Researcher: The target is an Imm50 family immunity protein from Enterobacterales: MWFENAHGKEKIAYMFNNELSLSEIELDKFIFHDISRLTLGFNIKNLPSLTPEKWKKNKFNTLALTLTFTEVSTLKFDGQKIGFECTPVIDAIENNTRLIINNKNLNFLCIAKFMFIDSIVPYLDNRWSK

The starting design is an 87-residue minibinder: GPPAARVKTIELFKNRDLMDAKGNLPLNVRATVVSPVKESVLVTLTVGKDEVRVPLKLKPGKTRSVDIIEPPDFQGLNIEAKITSLD

Here is the predicted structure of the unmutated complex.
Amino acid sequence: MWFENAHGKEKIAYMFNNELSLSEIELDKFIFHDISRLTLGFNIKNLPSLTPEKWKKNKFNTLALTLTFTEVSTLKFDGQKIGFECTPVIDAIENNTRLIINNKNLNFLCIAKFMFIDSIVPYLDNRWSK
Amino acid sequence: GPPAARVKTIELFKNRDLMDAKGNLPLNVRATVVSPVKESVLVTLTVGKDEVRVPLKLKPGKTRSVDIIEPPDFQGLNIEAKITSLD
Repeated sequence: MWFENAHGKEKIAYMFNNELSLSEIELDKFIFHDISRLTLGFNIKNLPSLTPEKWKKNKFNTLALTLTFTEVSTLKFDGQKIGFECTPVIDAIENNTRLIINNKNLNFLCIAKFMFIDSIVPYLDNRWSK
Repeated sequence: GPPAARVKTIELFKNRDLMDAKGNLPLNVRATVVSPVKESVLVTLTVGKDEVRVPLKLKPGKTRSVDIIEPPDFQGLNIEAKITSLD
């Protein structure tokens, strides 16, 4: 599980019974912070099979996932754009968390001591609701 | 002299508030600055070949932001944010 060592992993357990895939998600946000901290925003259109009952009051087709990495020790950003589909790889490396995104648009590497699941929120994205 | 202000964040995001008629989202680059003191600064934000230069009067602890908005298909993501003193 990509989120096994994440702070906030209980959100995925409670909301989705530990089912939330990073396959073919849209990277649409980077926030570079001034204290060895990095935030990424992803849009997940391949929804998990289980979602909170309270969300069913409103139409949604997308989950916005926000991840924050702290105590970043390695950061490589070599890219042309954001706003593309990718399959981020998140794994453990020694006592740290490693995030890798490599494709034609971006070669990205982040090694950080901690990863936080900041938020997972539903919304309706008209780009694929036809 | 050198400014006390610093770049607090640089945000790159697809801006949903500016979706065009075809449903495409422009790229928004936002530099947010903060100073521990009252000072006047020039913030220069560069994205690719595009540049904005914005004079700001900063209040202690209050953030201010400068944005460049690029078309949905923008490529050549090279970003610089620089602060110079105007005092």

How does it sit?

Modeller: Its first strand runs along the target's Asp28 to Asp34, joined by backbone hydrogen bonds. One binder loop reaches the target's Tyr123, Asp125 and Arg127, and another meets its Phe77, Gln80 and Lys81. Every structure here is computed, and every verdict on binding comes from a prediction of the interface, not a measurement.

Researcher: What does Glu11→Gln do in the binder's first strand?

Modeller: It is predicted to be harmless, with no gain either. Both side chains rest against the target's Ile31, so the negative charge seems dispensable. The starting design remains the parent, the best so far, on which each candidate is built.

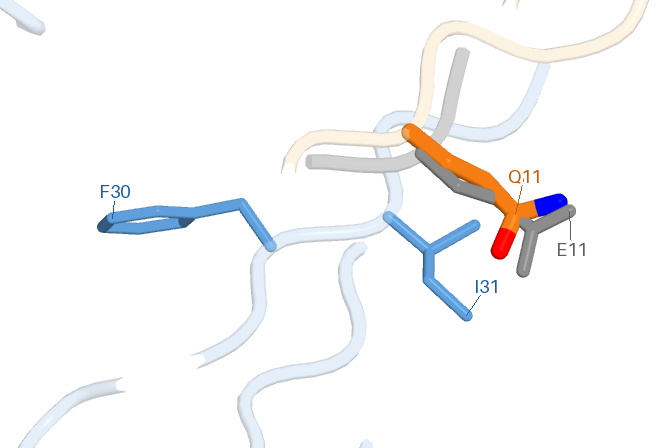
Glu11→Gln near the target's Phe30 and Ile31, with the old side chain gray, the new one orange and target residues blue. Only one of the repeated predictions is pictured each time, with dashes for its possible hydrogen bonds; the text follows the consensus of the predictions, so the two can differ.

Researcher: And Leu25→His, in a loop?

Modeller: That is predicted to be harmful. Leucine lies against the target's Arg127, while the histidine candidate cannot be placed reliably. A polar ring may suit arginine's hydrocarbon stretch less well.

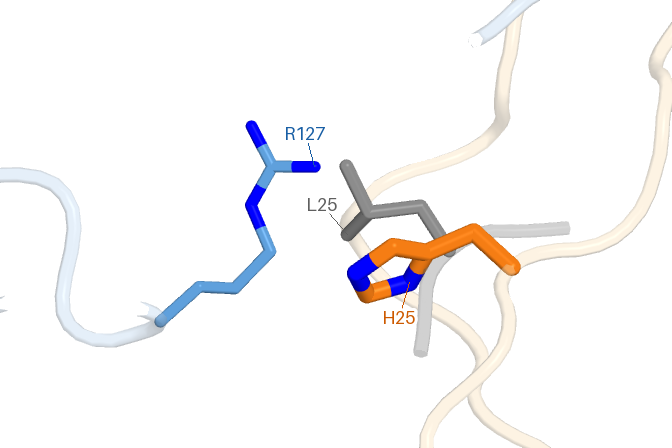
Leu25→His beside the target's Arg127.

Researcher: What about the loop change Phe74→Trp?

Modeller: Harmless in the prediction, but no better, so it is not kept. Phenylalanine only grazes the target's Gln80 and Lys81. Tryptophan leans on Lys81, and binder Leu77 gains contact with target Gly79. However, binder Gln75 leaves Lys81 and Leu77 loses its backbone bond to Gln80, so the effects may cancel.

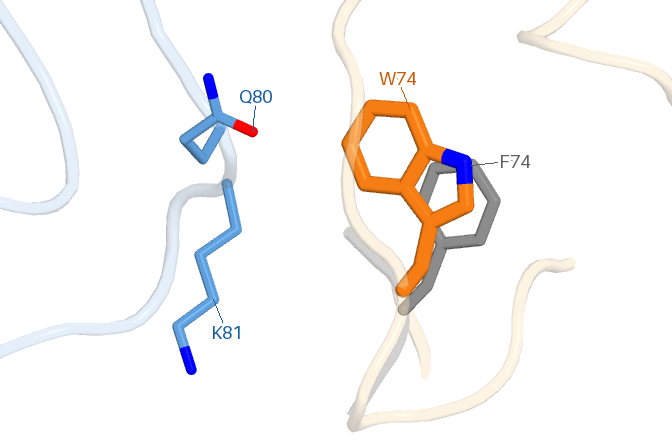
Phe74→Trp near the target's Gln80 and Lys81.

Researcher: How does Leu12→Trp fare in the first strand?

Modeller: The change is predicted to be harmful. Leucine bonds backbone to backbone with the target's Phe30 and nestles against Phe32. With tryptophan the placement becomes uncertain, perhaps because the double ring lacks room.

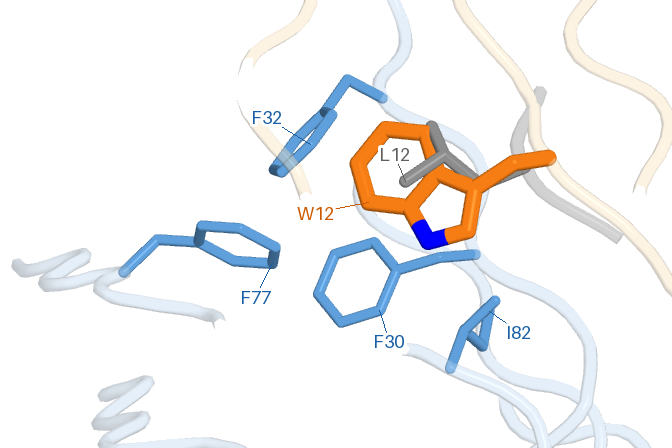
Leu12→Trp among the target's Phe30, Phe32, Phe77 and Ile82.

Researcher: And Gln75→Glu, in a loop?

Modeller: This is predicted to be helpful, and the candidate becomes the parent. Glutamine touches the target's Lys81, and glutamate touches Gln80 as well. A negative charge near lysine plausibly helps, although no salt bridge appears.

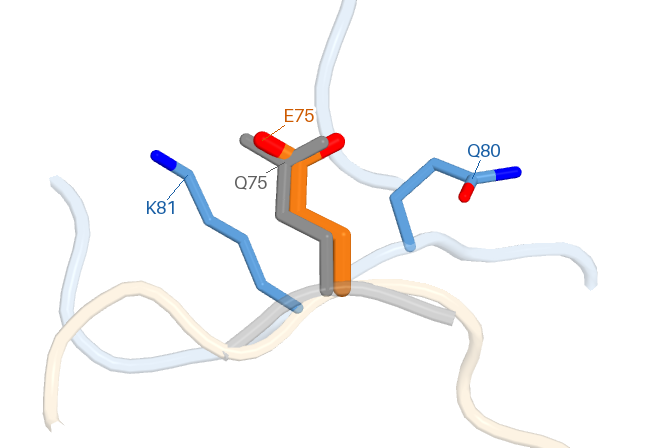
Gln75→Glu beside the target's Gln80 and Lys81.

Researcher: What happens with Glu11→Lys?

Modeller: It is predicted to be very harmful. Glutamate lies on the target's Ile31, but lysine leaves no dependable arrangement. Since neutral glutamine is tolerated, the trouble may be a positive charge near the target's Lys29.

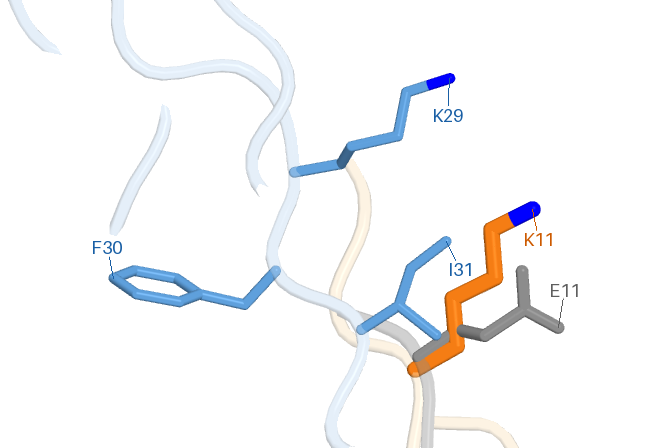
Glu11→Lys near the target's Lys29, Phe30 and Ile31.

Researcher: Further along that strand, Lys14→Tyr?

Modeller: Strongly harmful, according to the prediction. Lysine makes a backbone bond with the target's Asp28 and fits against Asp28, Ile82 and Gly83. The tyrosine candidate has no trustworthy placement. A rigid, neutral ring probably suits this acidic spot less than a flexible, positive chain.

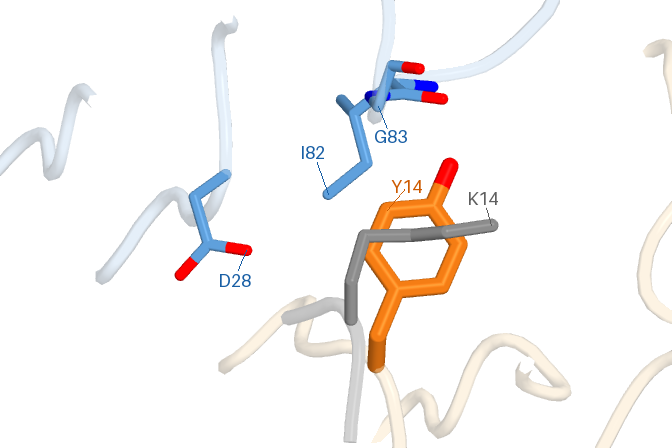
Lys14→Tyr beside the target's Asp28, Ile82 and Gly83.

Researcher: And Lys14→Arg?

Modeller: Arginine is predicted to be helpful and is carried forward with Glu75. It keeps the backbone bond and the contacts with the target's Asp28 and Gly83, and now hydrogen-bonds to the backbone of Ile82. The gain may come from making that bond while staying positive.

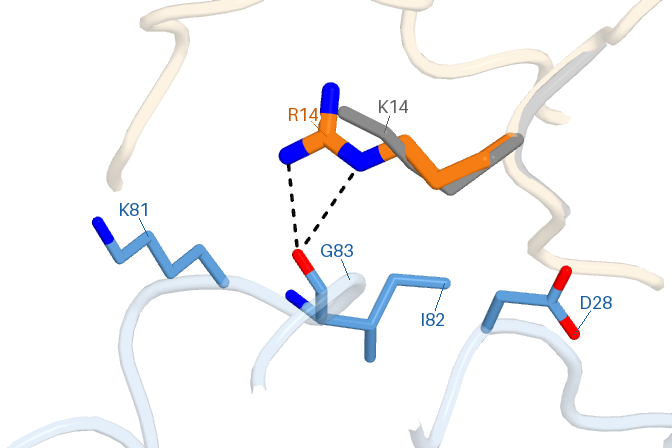
Lys14→Arg among the target's Asp28, Lys81, Ile82 and Gly83.

Researcher: What about Arg6→Ile, early in the strand?

Modeller: That change is predicted to be harmful. Arginine forms a salt bridge with the target's Asp34, which isoleucine merely brushes. Losing the charge pair is the likely cost.

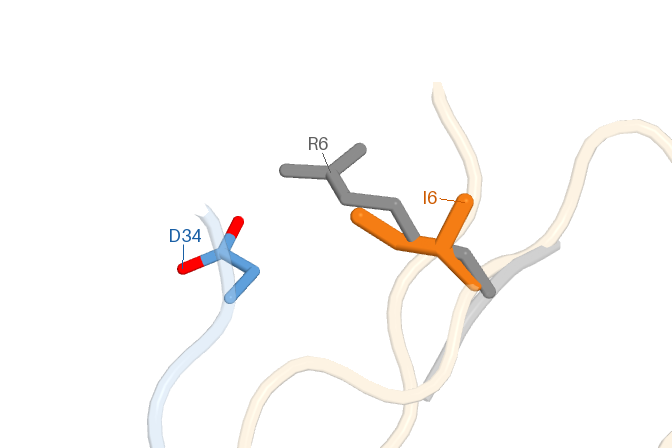
Arg6→Ile beside the target's Asp34.

Researcher: How does Arg16→Met do, in the loop after that strand?

Modeller: It is predicted to be very harmful. In the parent, arginine forms salt bridges with the target's Glu26, Asp28 and Asp125, and both touches and hydrogen-bonds to Tyr123, despite the like charge of Arg127 nearby. With methionine the binding arrangement is unclear, suggesting that a long chain without charge is insufficient.

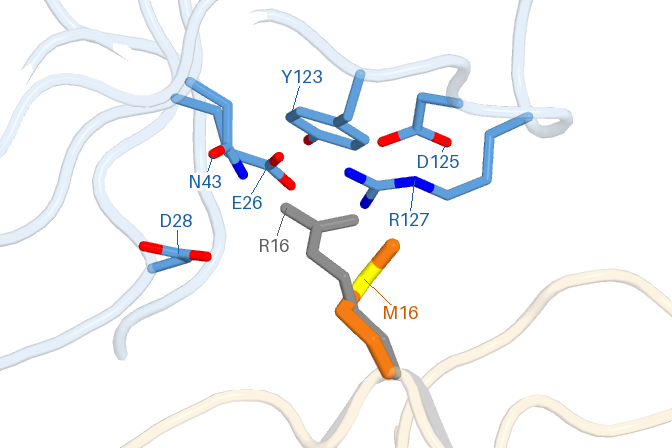
Arg16→Met near the target's Glu26, Asp28, Tyr123, Asp125 and Arg127.

Researcher: And the loop change Leu77→Ile?

Modeller: The prediction is that it is strongly harmful. Both side chains touch the target's Gln80 and Lys81, but only leucine reaches its Phe77. Binder Met19 also loses the target's Arg127, and a new salt bridge from binder Glu75 to Lys81 does not compensate. Branching nearer the backbone may spoil the fit.

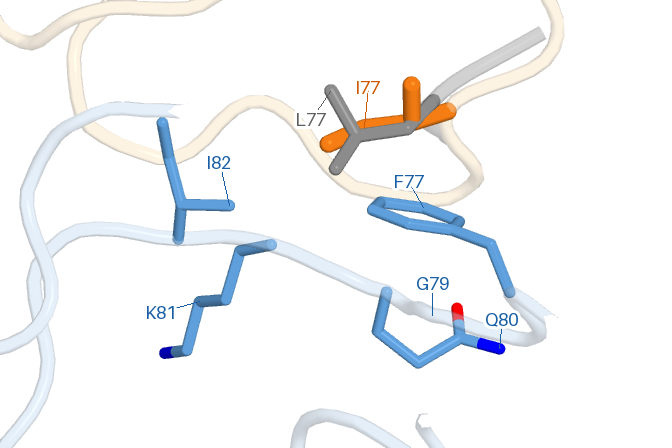
Leu77→Ile near the target's Phe77, Gln80 and Lys81.

Researcher: What does Arg16→Asn do?

Modeller: Asparagine is predicted to be very harmful. Arginine's links to the target's acidic residues and Tyr123 give way to an uncertain placement. Taken with methionine, this suggests that neither polarity nor length alone replaces a long, positive side chain.

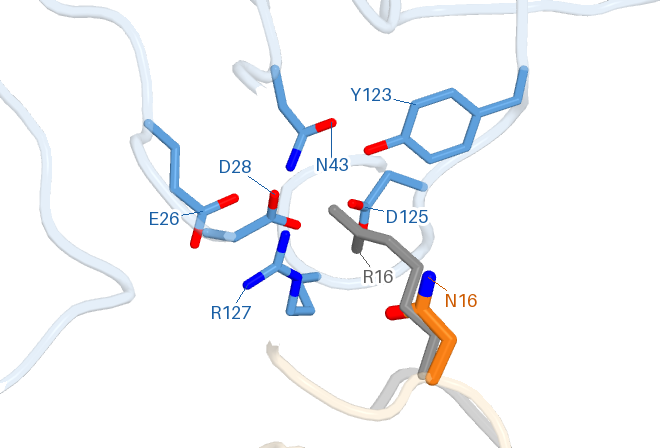
Arg16→Asn laid onto the parent's pose, near the target's Glu26, Asp28, Tyr123 and Asp125.

Researcher: In the first strand, Ile10→Leu?

Modeller: That is predicted to be helpful, so Leu10 joins Arg14 and Glu75 in the parent. The backbone bond to the target's Phe32 stays, while isoleucine's side-chain contact with it disappears. The contacts do not explain the gain.

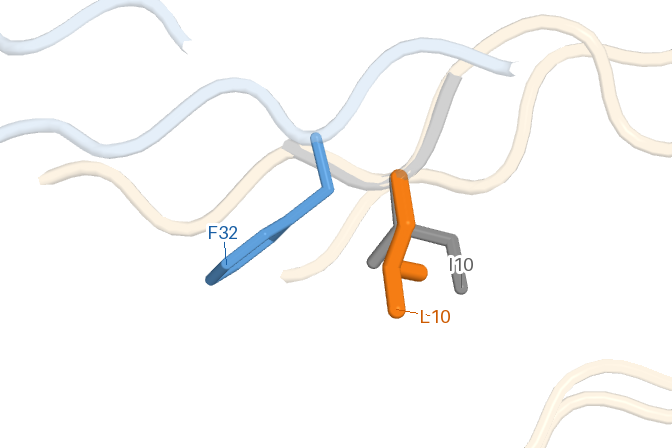
Ile10→Leu beside the target's Phe32.

Researcher: And Phe74→Glu?

Modeller: It is predicted to be strongly harmful. Glutamate makes no lasting target contact, where phenylalanine has a light one. Binder Glu75 loses its contact with the target's Gln80, Gly76 loses a hydrogen bond to that residue, and Leu77 leaves the target's Phe77. Since tryptophan is tolerated, an aromatic ring here may support the loop's shape.

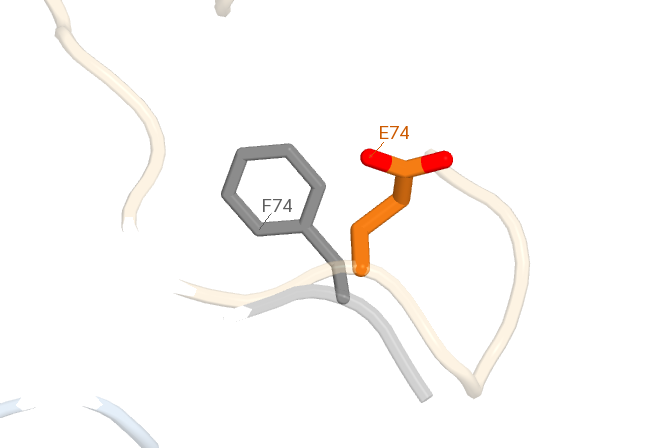
Phe74→Glu, with no target residue close enough to be drawn.

Researcher: What about Leu10→Pro?

Modeller: Very harmful, the prediction says. Leucine bonds through its backbone to the target's Phe32, whereas the proline candidate cannot be positioned with any certainty. Proline lacks an amide hydrogen and bends strands, so it probably disrupts the pairing.

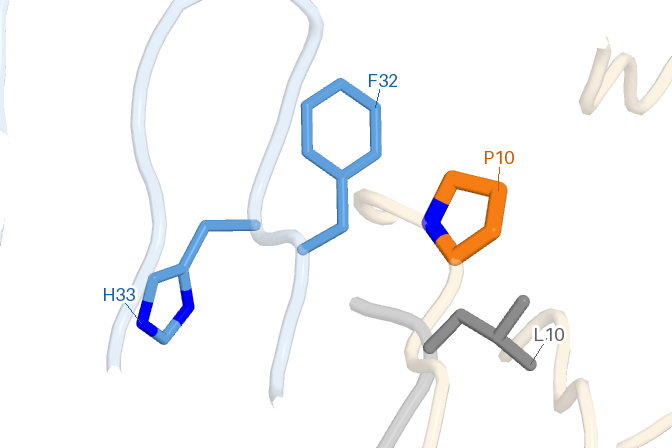
Leu10→Pro near the target's Phe32 and His33.

Researcher: And Leu10→Lys?

Modeller: Lysine is predicted to be harmful. The backbone bond to the target's Phe32 survives, and binder Leu12 gains contact with Ile82. But Leu12 leaves Phe32, and binder Arg14 and Glu75 no longer rest against the target's Asp28 and Gln80, respectively. A charge beside this hydrophobic patch may unsettle the wider interface.

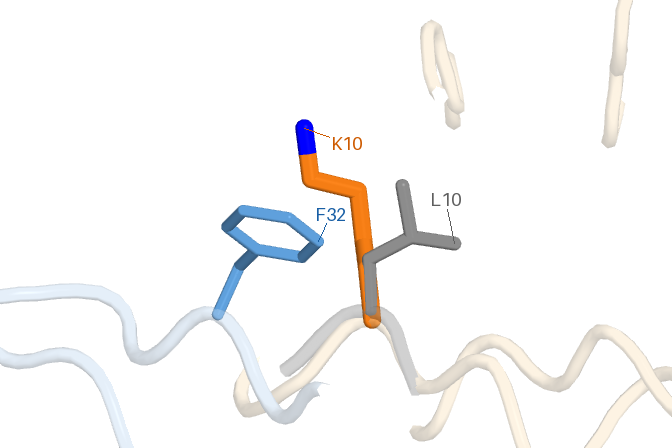
Leu10→Lys beside the target's Phe32.

Researcher: Which design is best overall?

Modeller: The one with Ile10→Leu + Lys14→Arg + Gln75→Glu. It is predicted to bind far better than the start, with a confidently modelled interface. Its sequence is: GPPAARVKTLELFRNRDLMDAKGNLPLNVRATVVSPVKESVLVTLTVGKDEVRVPLKLKPGKTRSVDIIEPPDFEGLNIEAKITSLD

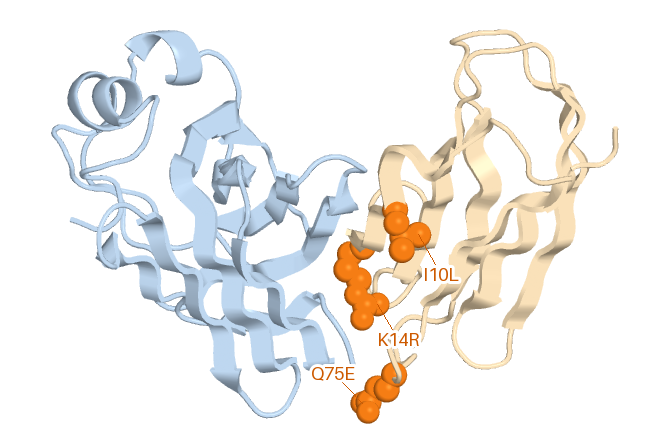
The final complex, with the target pale blue, the binder pale orange and the side chains changed from the start as orange spheres.

Researcher: What does this target want from a binder?

Modeller: The predictions favor a strand paired with the target's Asp28 to Asp34 through the backbone of binder positions 8, 10, 12 and 14. They favor leucine at 10 and 12, near the target's Phe32, and glutamate or glutamine at 11. Arginine is preferred at 6, opposite Asp34, and at 14, between Asp28 and Ile82. It is also preferred at 16, although the final model retains only its interactions with Tyr123, without the salt bridges.

In the binder's loops, they favor leucine at 25 against the target's Arg127, an aromatic ring at 74, glutamate at 75 beside Lys81, and leucine at 77 reaching the target's Phe77. They argue against proline at 10, lysine at 10 or 11, large rings at 12 or 14, neutral replacements at 6 or 16, histidine at 25, glutamate at 74 and isoleucine at 77.